Shaping a nanobody against a DUF1876 domain-containing protein

How can a binder grip a surface where small and greasy side chains lie among charged ones? This site on a DUF1876 domain-containing protein from Pseudomonadota spans a helical face, a short strand and the N-terminal loop. Covering nonpolar groups generally favors binding, while stripping water from charges has a cost. All effects on binding described here, like the structures behind them, are computed rather than measured.

Target sequence: MPFHPYADEAATLRIGELTAENRLDRVSLHGSLDLTRDRAGLDRARRLKGLVDAALAVLEAEADRLPEAVETGGNTDSVRNPFG

Starting nanobody (VHH): EVQLVESGGGLVQPGGSLRLSCAASGFTISYLLSSWVRQAPGKGLEWIGRIALGGSTSYNPSLKSLVTISRDNSKNTLYLQMNSLRAEDTATYYCATLQLDDDTFKVVNYWGQGTTVTVSS

This is the structural model for those sequences.
């Protein structure tokens, strides 16, 4: 399933144990990712770079029009602390 | 099948105007950064401009006064309006989208086949 950063509220992408979740106003990354000094780590690093490059391309194309911060009322219905 | 198909090219007189279309199928054009690029005979690629997901545009400064990029999401189509055309605007015009490839995880351009514009008296 294609992952188009900021294009929908549903897409997810997994790299190792790291999950990226798409939203219109953010891409949320959670979990963990070891970039081990071996071939698997190289592959995971390349995948992470691709994800970040795609998100960055969208943000840079809109840089002159980005808000300083995402609106609190629209995006911050109590985010639960995963440890509390 | 994912496709980008440019159309609207042809012969036009100097000083004229022309609107090119880029119809997308197999994906939603508004999900992706989209661009127009041209290649004049015997020359390299020249970037014309892009349109972001939210509709904001950015242009090559040398072409900014001559071109307008727009998108009709209901028709899944990207447009390039060109005005005050001159002989040096003769080129093949391409649309492209920037995609994160699911297999390689690289950011790549997916290109249309192009449409040819000839400006000649």
């Amino acid at each position: 399933m294609p992952f188009h950063p900021y294009a929908d509220e549903a897409a997810t992408l997994r790299i190792g144990e790291l999950t990226a979740e798409n939203r219109l106003d953010r891409v949320s990354l959670h979990g963990s990712l070891d970039l081990t000094r071996d071939r698997a780590g190289l592959d995971r690093a390349r995948r992470l770079k691709g994800l970040v490059d795609a998100a960055l391309a969208v943000l840079e194309a809109e840089a002159d029009r980005l808000p300083e911060a995402v609106e609190t009322g629209g995006n911050t219905d109590s985010v639960r602390n995963p440890f509390g | 099948e994912v496709q980008l198909v440019e159309s609207g090219g042809g012969l036009v007189q100097p000083g004229g105007s022309l609107r090119l279309s880029c119809a997308a199928s197999g994906f939603t054009i508004s999900y992706l950064l989209s661009s127009w690029v041209r290649q004049a005979p015997g020359k390299g690629l020249e970037w014309i401009g892009r349109i972001a997901l939210g509709g904001s545009t950015s242009y090559n400064p040398s072409l900014k006064s001559l071109v307008t990029i727009s998108r009709d999401n209901s028709k899944n189509t990207l447009y390039l309006q060109m005005n005050s055309l001159r002989a040096e605007d003769t080129a093949t015009y391409y649309c492209a989208t920037l995609q994160l490839d699911d297999d390689t995880f690289k950011v790549v351009n997916y290109w249309g086949q192009g449409t040819t514009v000839t400006v000649s008296s």

Residues are numbered sequentially along each chain, without an antibody numbering scheme. Every change is made in the binder, and each round is compared with the baseline, the best design so far.

Round 1. What happens when CDR1 takes Y31T and L32G?

Result: The variant ranks far worse and is dropped. In the baseline, Y31 rests against target H4 and A7, and L32 also meets H4. The variant has no reliable pose, so lost cover over the N-terminal loop is only a possible explanation.

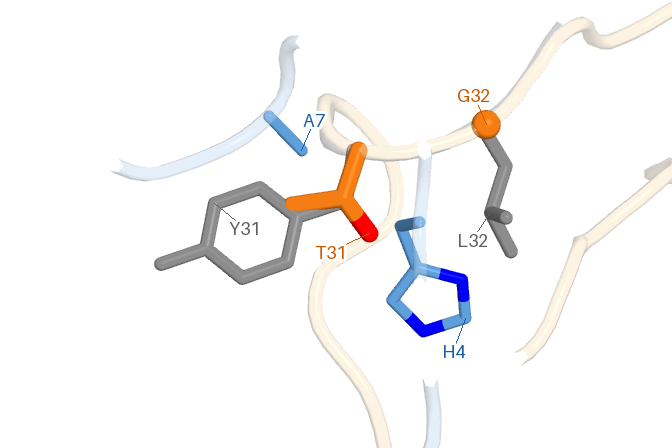
Y31T and L32G are laid onto the earlier pose near target H4 and A7, with old side chains gray, new ones orange and target residues blue. Each close-up shows one of several predicted models, with close polar atoms joined by dashes; some don't hold up in repeat predictions, and the text doesn't count them.

Round 2. How does R50K in CDR2 fare?

Result: Predicted affinity is lower, so R50 stays. Arginine lies against target A61, whereas the lysine variant cannot be placed with confidence. Both are positive, which suggests that arginine's reach or shape matters beyond its charge.

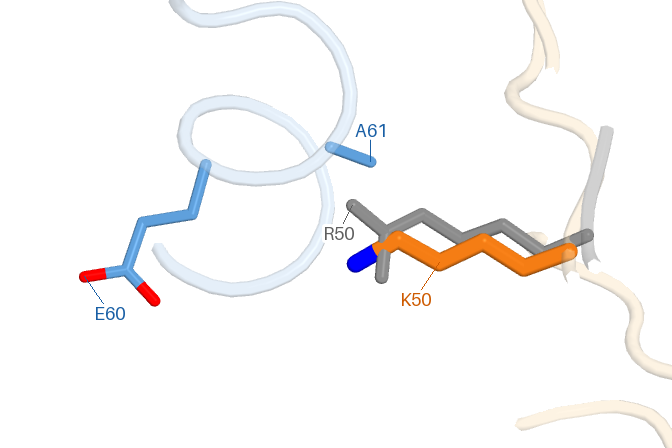
R50K is shown near target E60 and A61.

Round 3. What do G54L and S56V do in CDR2?

Result: The pair comes out ahead in the prediction and enters the baseline. G54 only grazes target E62, but L54 packs against it and forms a backbone hydrogen bond to it. V56 keeps serine's contact with target R65 and adds E62. Nearby, binder L53 gains a backbone hydrogen bond to E62, and binder A52 reaches target A61. Fuller coverage of this helical patch probably helps.

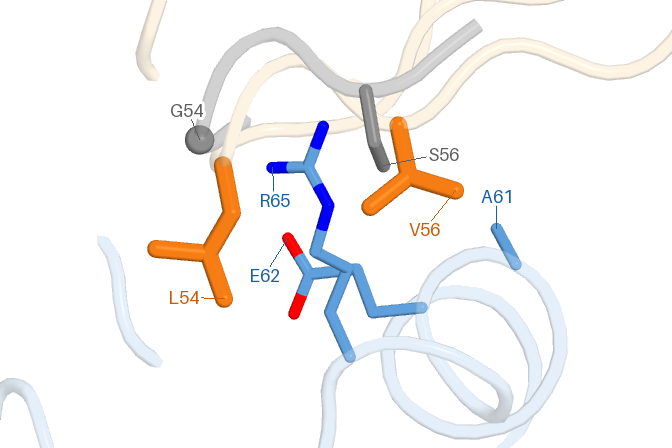
G54L and S56V appear with target A61, E62 and R65.

Round 4. What does L54G do with V56 still present?

Result: Predicted affinity is much lower, and L54 is kept. Glycine retains the backbone hydrogen bond to target E62, but both position 54 and binder V56 stop packing against that residue. Leucine's side chain therefore seems important, perhaps by covering the nonpolar stem of the glutamate.

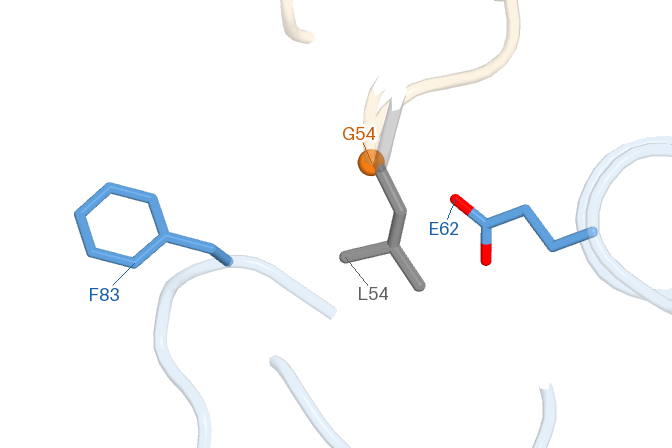
L54G is shown with target E62 and F83.

Round 5. How does L32Y in CDR1 compare?

Result: It underperforms by a wide margin in silico and is discarded. Tyrosine touches target H4, as leucine does, and adds a hydrogen bond to it. These contacts do not explain the loss, though the ring may be too bulky here.

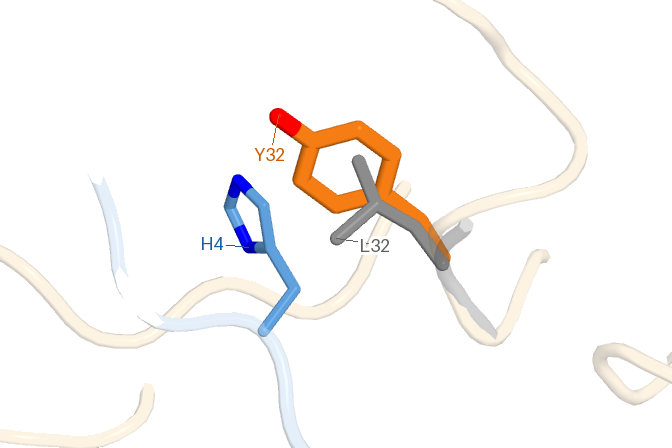
L32Y appears beside target H4.

Round 6. What follows from D103Q and F105E in CDR3?

Result: The design ranks worse, leaving the baseline unchanged. D103 has no stable contact, and Q103 merely brushes target R47. E105 keeps phenylalanine's contacts with target L13 and R47 and adds a salt bridge to R47. Binder L100 also gains target L51, and binder V107 gains target G50. Possibly the salt bridge fails to repay the cost of putting a charge beside a leucine.

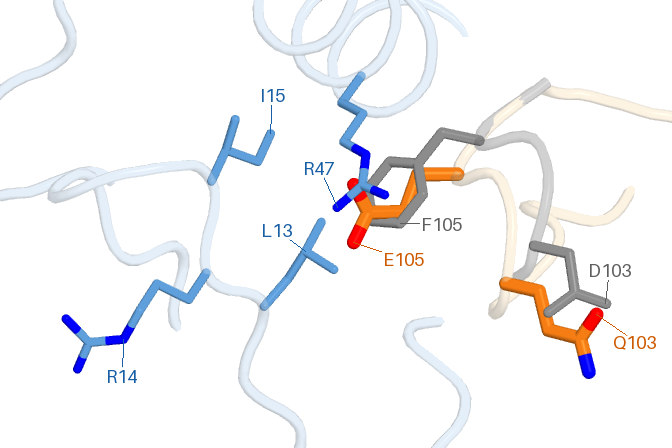
D103Q and F105E are shown with target L13, R14, I15 and R47.

Round 7. What is the effect of Y31F and F105W?

Result: Predicted affinity is essentially unchanged, and neither change is adopted. Position 31 still meets target H4 and A7, and position 105 still meets target L13 and R47. Both seem to tolerate these rings, although opposing effects could cancel.

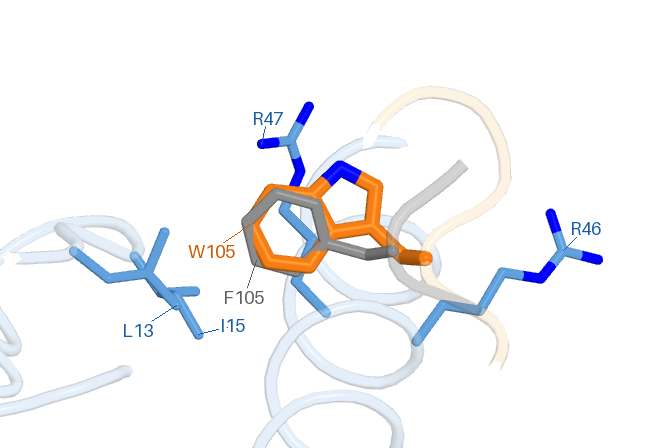
F105W appears with target L13, I15, R46 and R47.

Round 8. How does D102V in CDR3 fare?

Result: Predicted affinity is higher, and V102 joins the baseline. Aspartate hardly reaches target P2, whereas valine nestles against P2, F3 and L13. This nonpolar cluster plausibly suits a hydrocarbon better than a charge. Binder L100 and V107 pick up target L51 and G50, respectively, and binder D103 gains a backbone hydrogen bond to target R47.

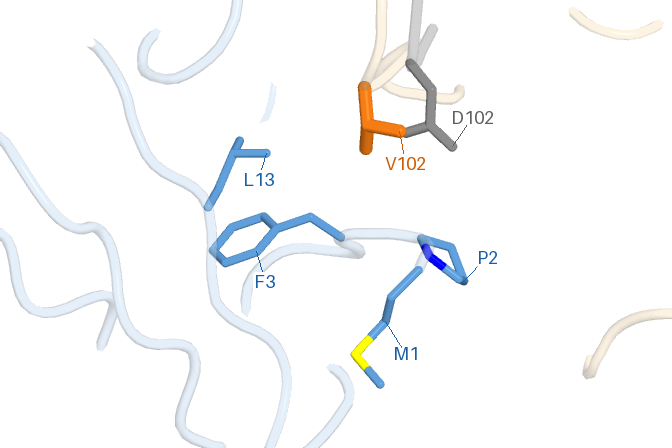
D102V is shown with target M1, P2, F3 and L13.

Round 9. What does L33Q do in CDR1?

Result: It comes out behind in the prediction, so L33 remains. Leucine covers target A57, V58 and A61, and glutamine trades that packing for a hydrogen bond to the A57 backbone. Binder V56, D103 and V107 also lose their links to target E62, R47 and G50, respectively. This nonpolar stretch of helix appears to prefer a nonpolar partner.

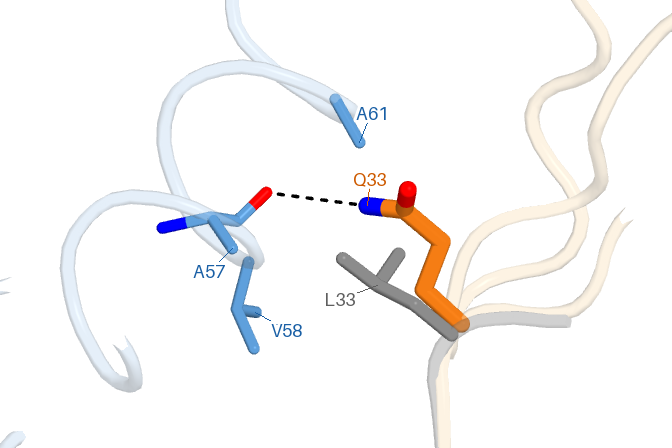
L33Q appears with target A57, V58 and A61.

Round 10. What happens with F105Y and V107I in CDR3?

Result: The pair ranks far worse and is set aside. Y105 keeps phenylalanine's contacts with target L13, I15 and R47 and adds a hydrogen bond to the target R14 backbone. I107 holds target D53 and A54 but loses G50. Elsewhere, binder Y31 swaps target H4 for L24, binder Q99 gains target P2 and H4, binder L53 loses target A7, and binder D103 loses its bond to R47. Such scattered shifts suggest a disturbed overall fit.

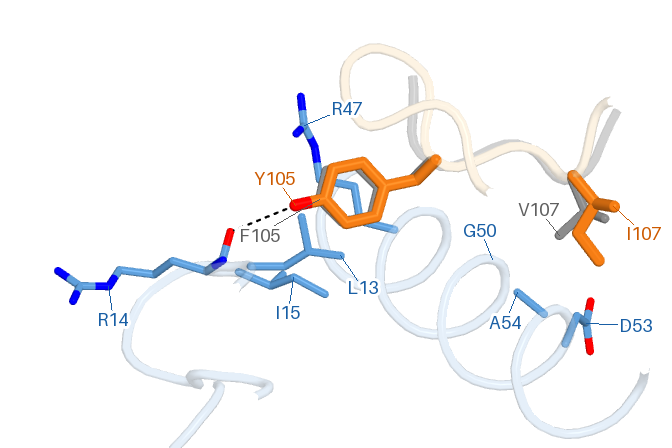
F105Y and V107I are shown with target L13, R14, I15, R47, G50, D53 and A54.

Round 11. How do L32V and V107I fare together?

Result: This variant outperforms the baseline in silico and replaces it. V32 meets target H4 as leucine does, while I107 keeps target D53 and A54 and gives up G50. The contacts do not explain the gain, and neither change can be credited alone. The outcome does make F105Y the likelier source of trouble in round 10.

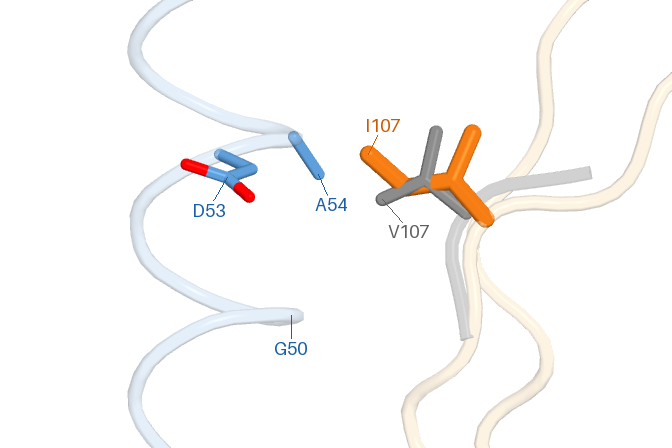
V107I appears with target G50, D53 and A54.

Round 12. What is the effect of I107F?

Result: Predicted affinity is far lower, so I107 stays. Both side chains touch target D53 and A54, leaving no lost contact to blame. A rigid ring may fit poorly this close to the helix.

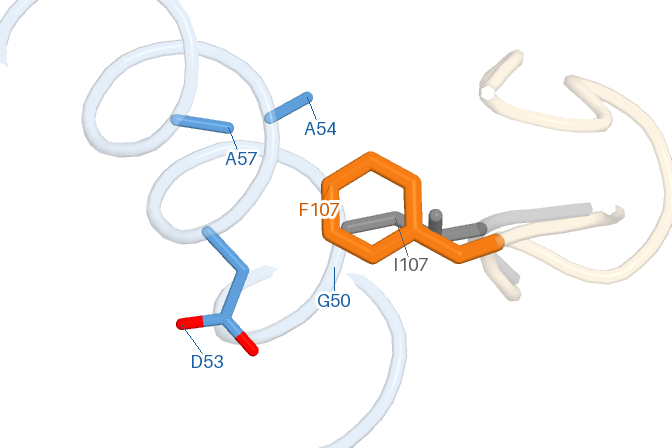
I107F is shown with target G50, D53, A54 and A57.

Round 13. What follows from R50K with I107Y?

Result: The combination falls far behind in the prediction and is rejected. In the baseline, R50 meets target A61 and I107 meets target D53 and A54, but the variant's placement is uncertain. The loss is consistent with the separate trials of lysine at 50 and a ring at 107.

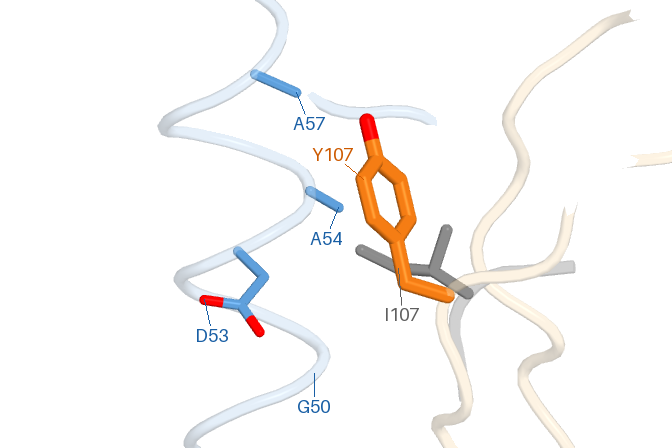
I107Y appears with target G50, D53, A54 and A57.

Round 14. How do L53I in CDR2 and L100Y in CDR3 compare with the baseline?

Result: They underperform heavily in silico, and both leucines stay. I53 retains target V58 but loses Y6, A7 and the backbone hydrogen bond to E62. Y100 adds target L13 to leucine's G50, L51 and A54, while binder F105 loses L13 and binder D103 loses its bond to target R47. Altered branching at 53, crowding at 100 or both could be responsible.

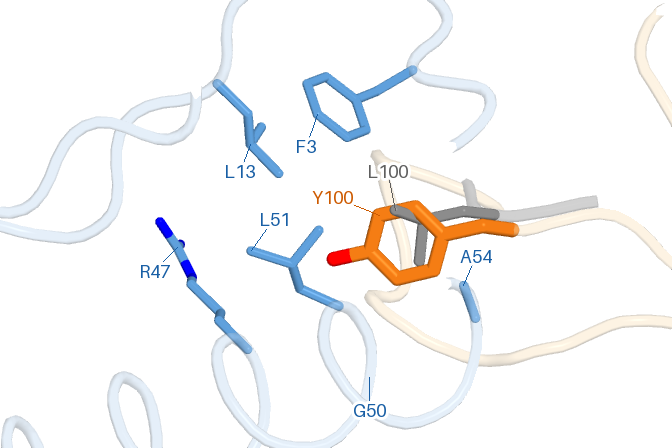
L100Y is shown with target F3, L13, R47, G50, L51 and A54.

Round 15. What do V56A and V102I do?

Result: The variant ranks worse, so both valines remain. A56 keeps target R65 but no longer reaches E62. I102 keeps target P2 and F3 while trading L13 for M1. Binder Q99 gains target H4, and binder D103 loses its bond to target R47. Alanine may be too short or isoleucine too long, but the pair cannot separate these causes.

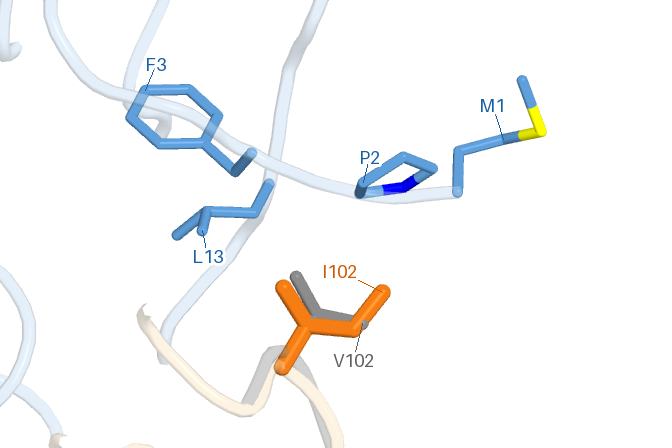
V102I appears with target M1, P2, F3 and L13.

Round 16. What happens with L54V and L100P?

Result: Predicted affinity is much lower, and the baseline stands. There, L54 engages target E62 and L100 covers target G50, L51 and A54. No dependable pose emerges for the variant. Valine may lack the reach and proline may distort CDR3, but both ideas are conjecture.

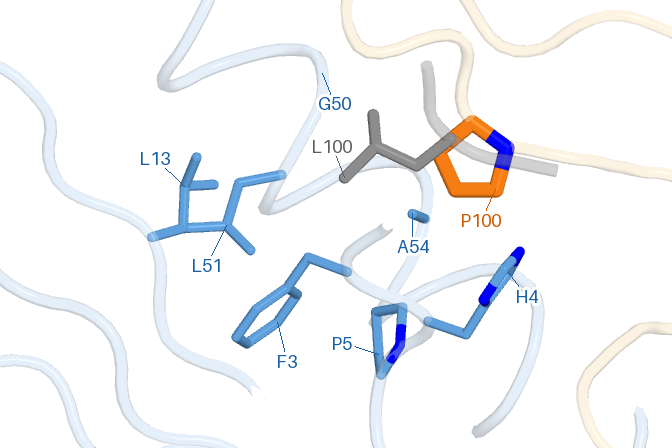
L100P is shown with target F3, H4, P5, L13, G50, L51 and A54.

The best design overall comes from round 11. It carries L32V, G54L, S56V, D102V and V107I, ranks far better than the start and has a confidently predicted interface.

Final nanobody: EVQLVESGGGLVQPGGSLRLSCAASGFTISYVLSSWVRQAPGKGLEWIGRIALLGVTSYNPSLKSLVTISRDNSKNTLYLQMNSLRAEDTATYYCATLQLDVDTFKIVNYWGQGTTVTVSS

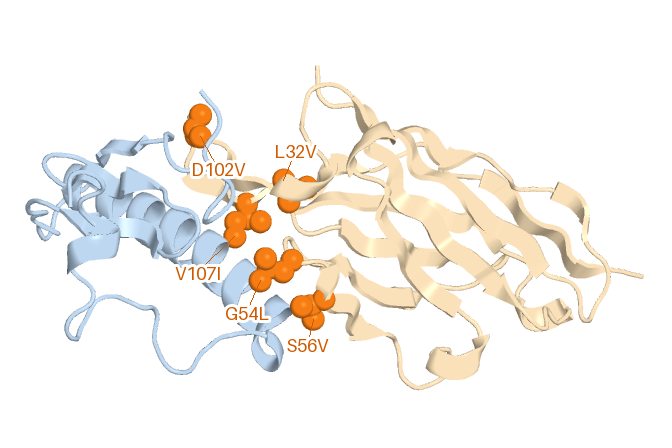
The whole final complex shows the target in pale blue, the binder in pale orange and side chains that differ from the start as orange spheres.

The predictions favor closely fitted nonpolar side chains, even beside charged target residues. Along the helical face, they favor binder L33 against target A57, V58 and A61, with arginine over lysine at binder position 50. In CDR2, L53 spans target Y6, A7 and V58, L54 covers target E62, and V56 meets E62 and R65. Target H4 is best served by an aromatic ring at binder position 31 and a modest aliphatic residue at 32.

In CDR3, the favored arrangement puts L100 on target G50, L51 and A54, and V102 in the cluster of target P2, F3 and L13. Binder F105 spans target L13, I15 and R47, and an aliphatic residue such as isoleucine at 107 faces target D53 and A54. The predictions disfavor glycine at 54, tyrosine at 32, glutamine at 33 and rings at 107. Evidence against glutamate or tyrosine at 105, and against replacing L53 or L100, comes only from paired changes. An added side-chain hydrogen bond or salt bridge is no sure route to higher predicted affinity here, where size and shape appear to count for more.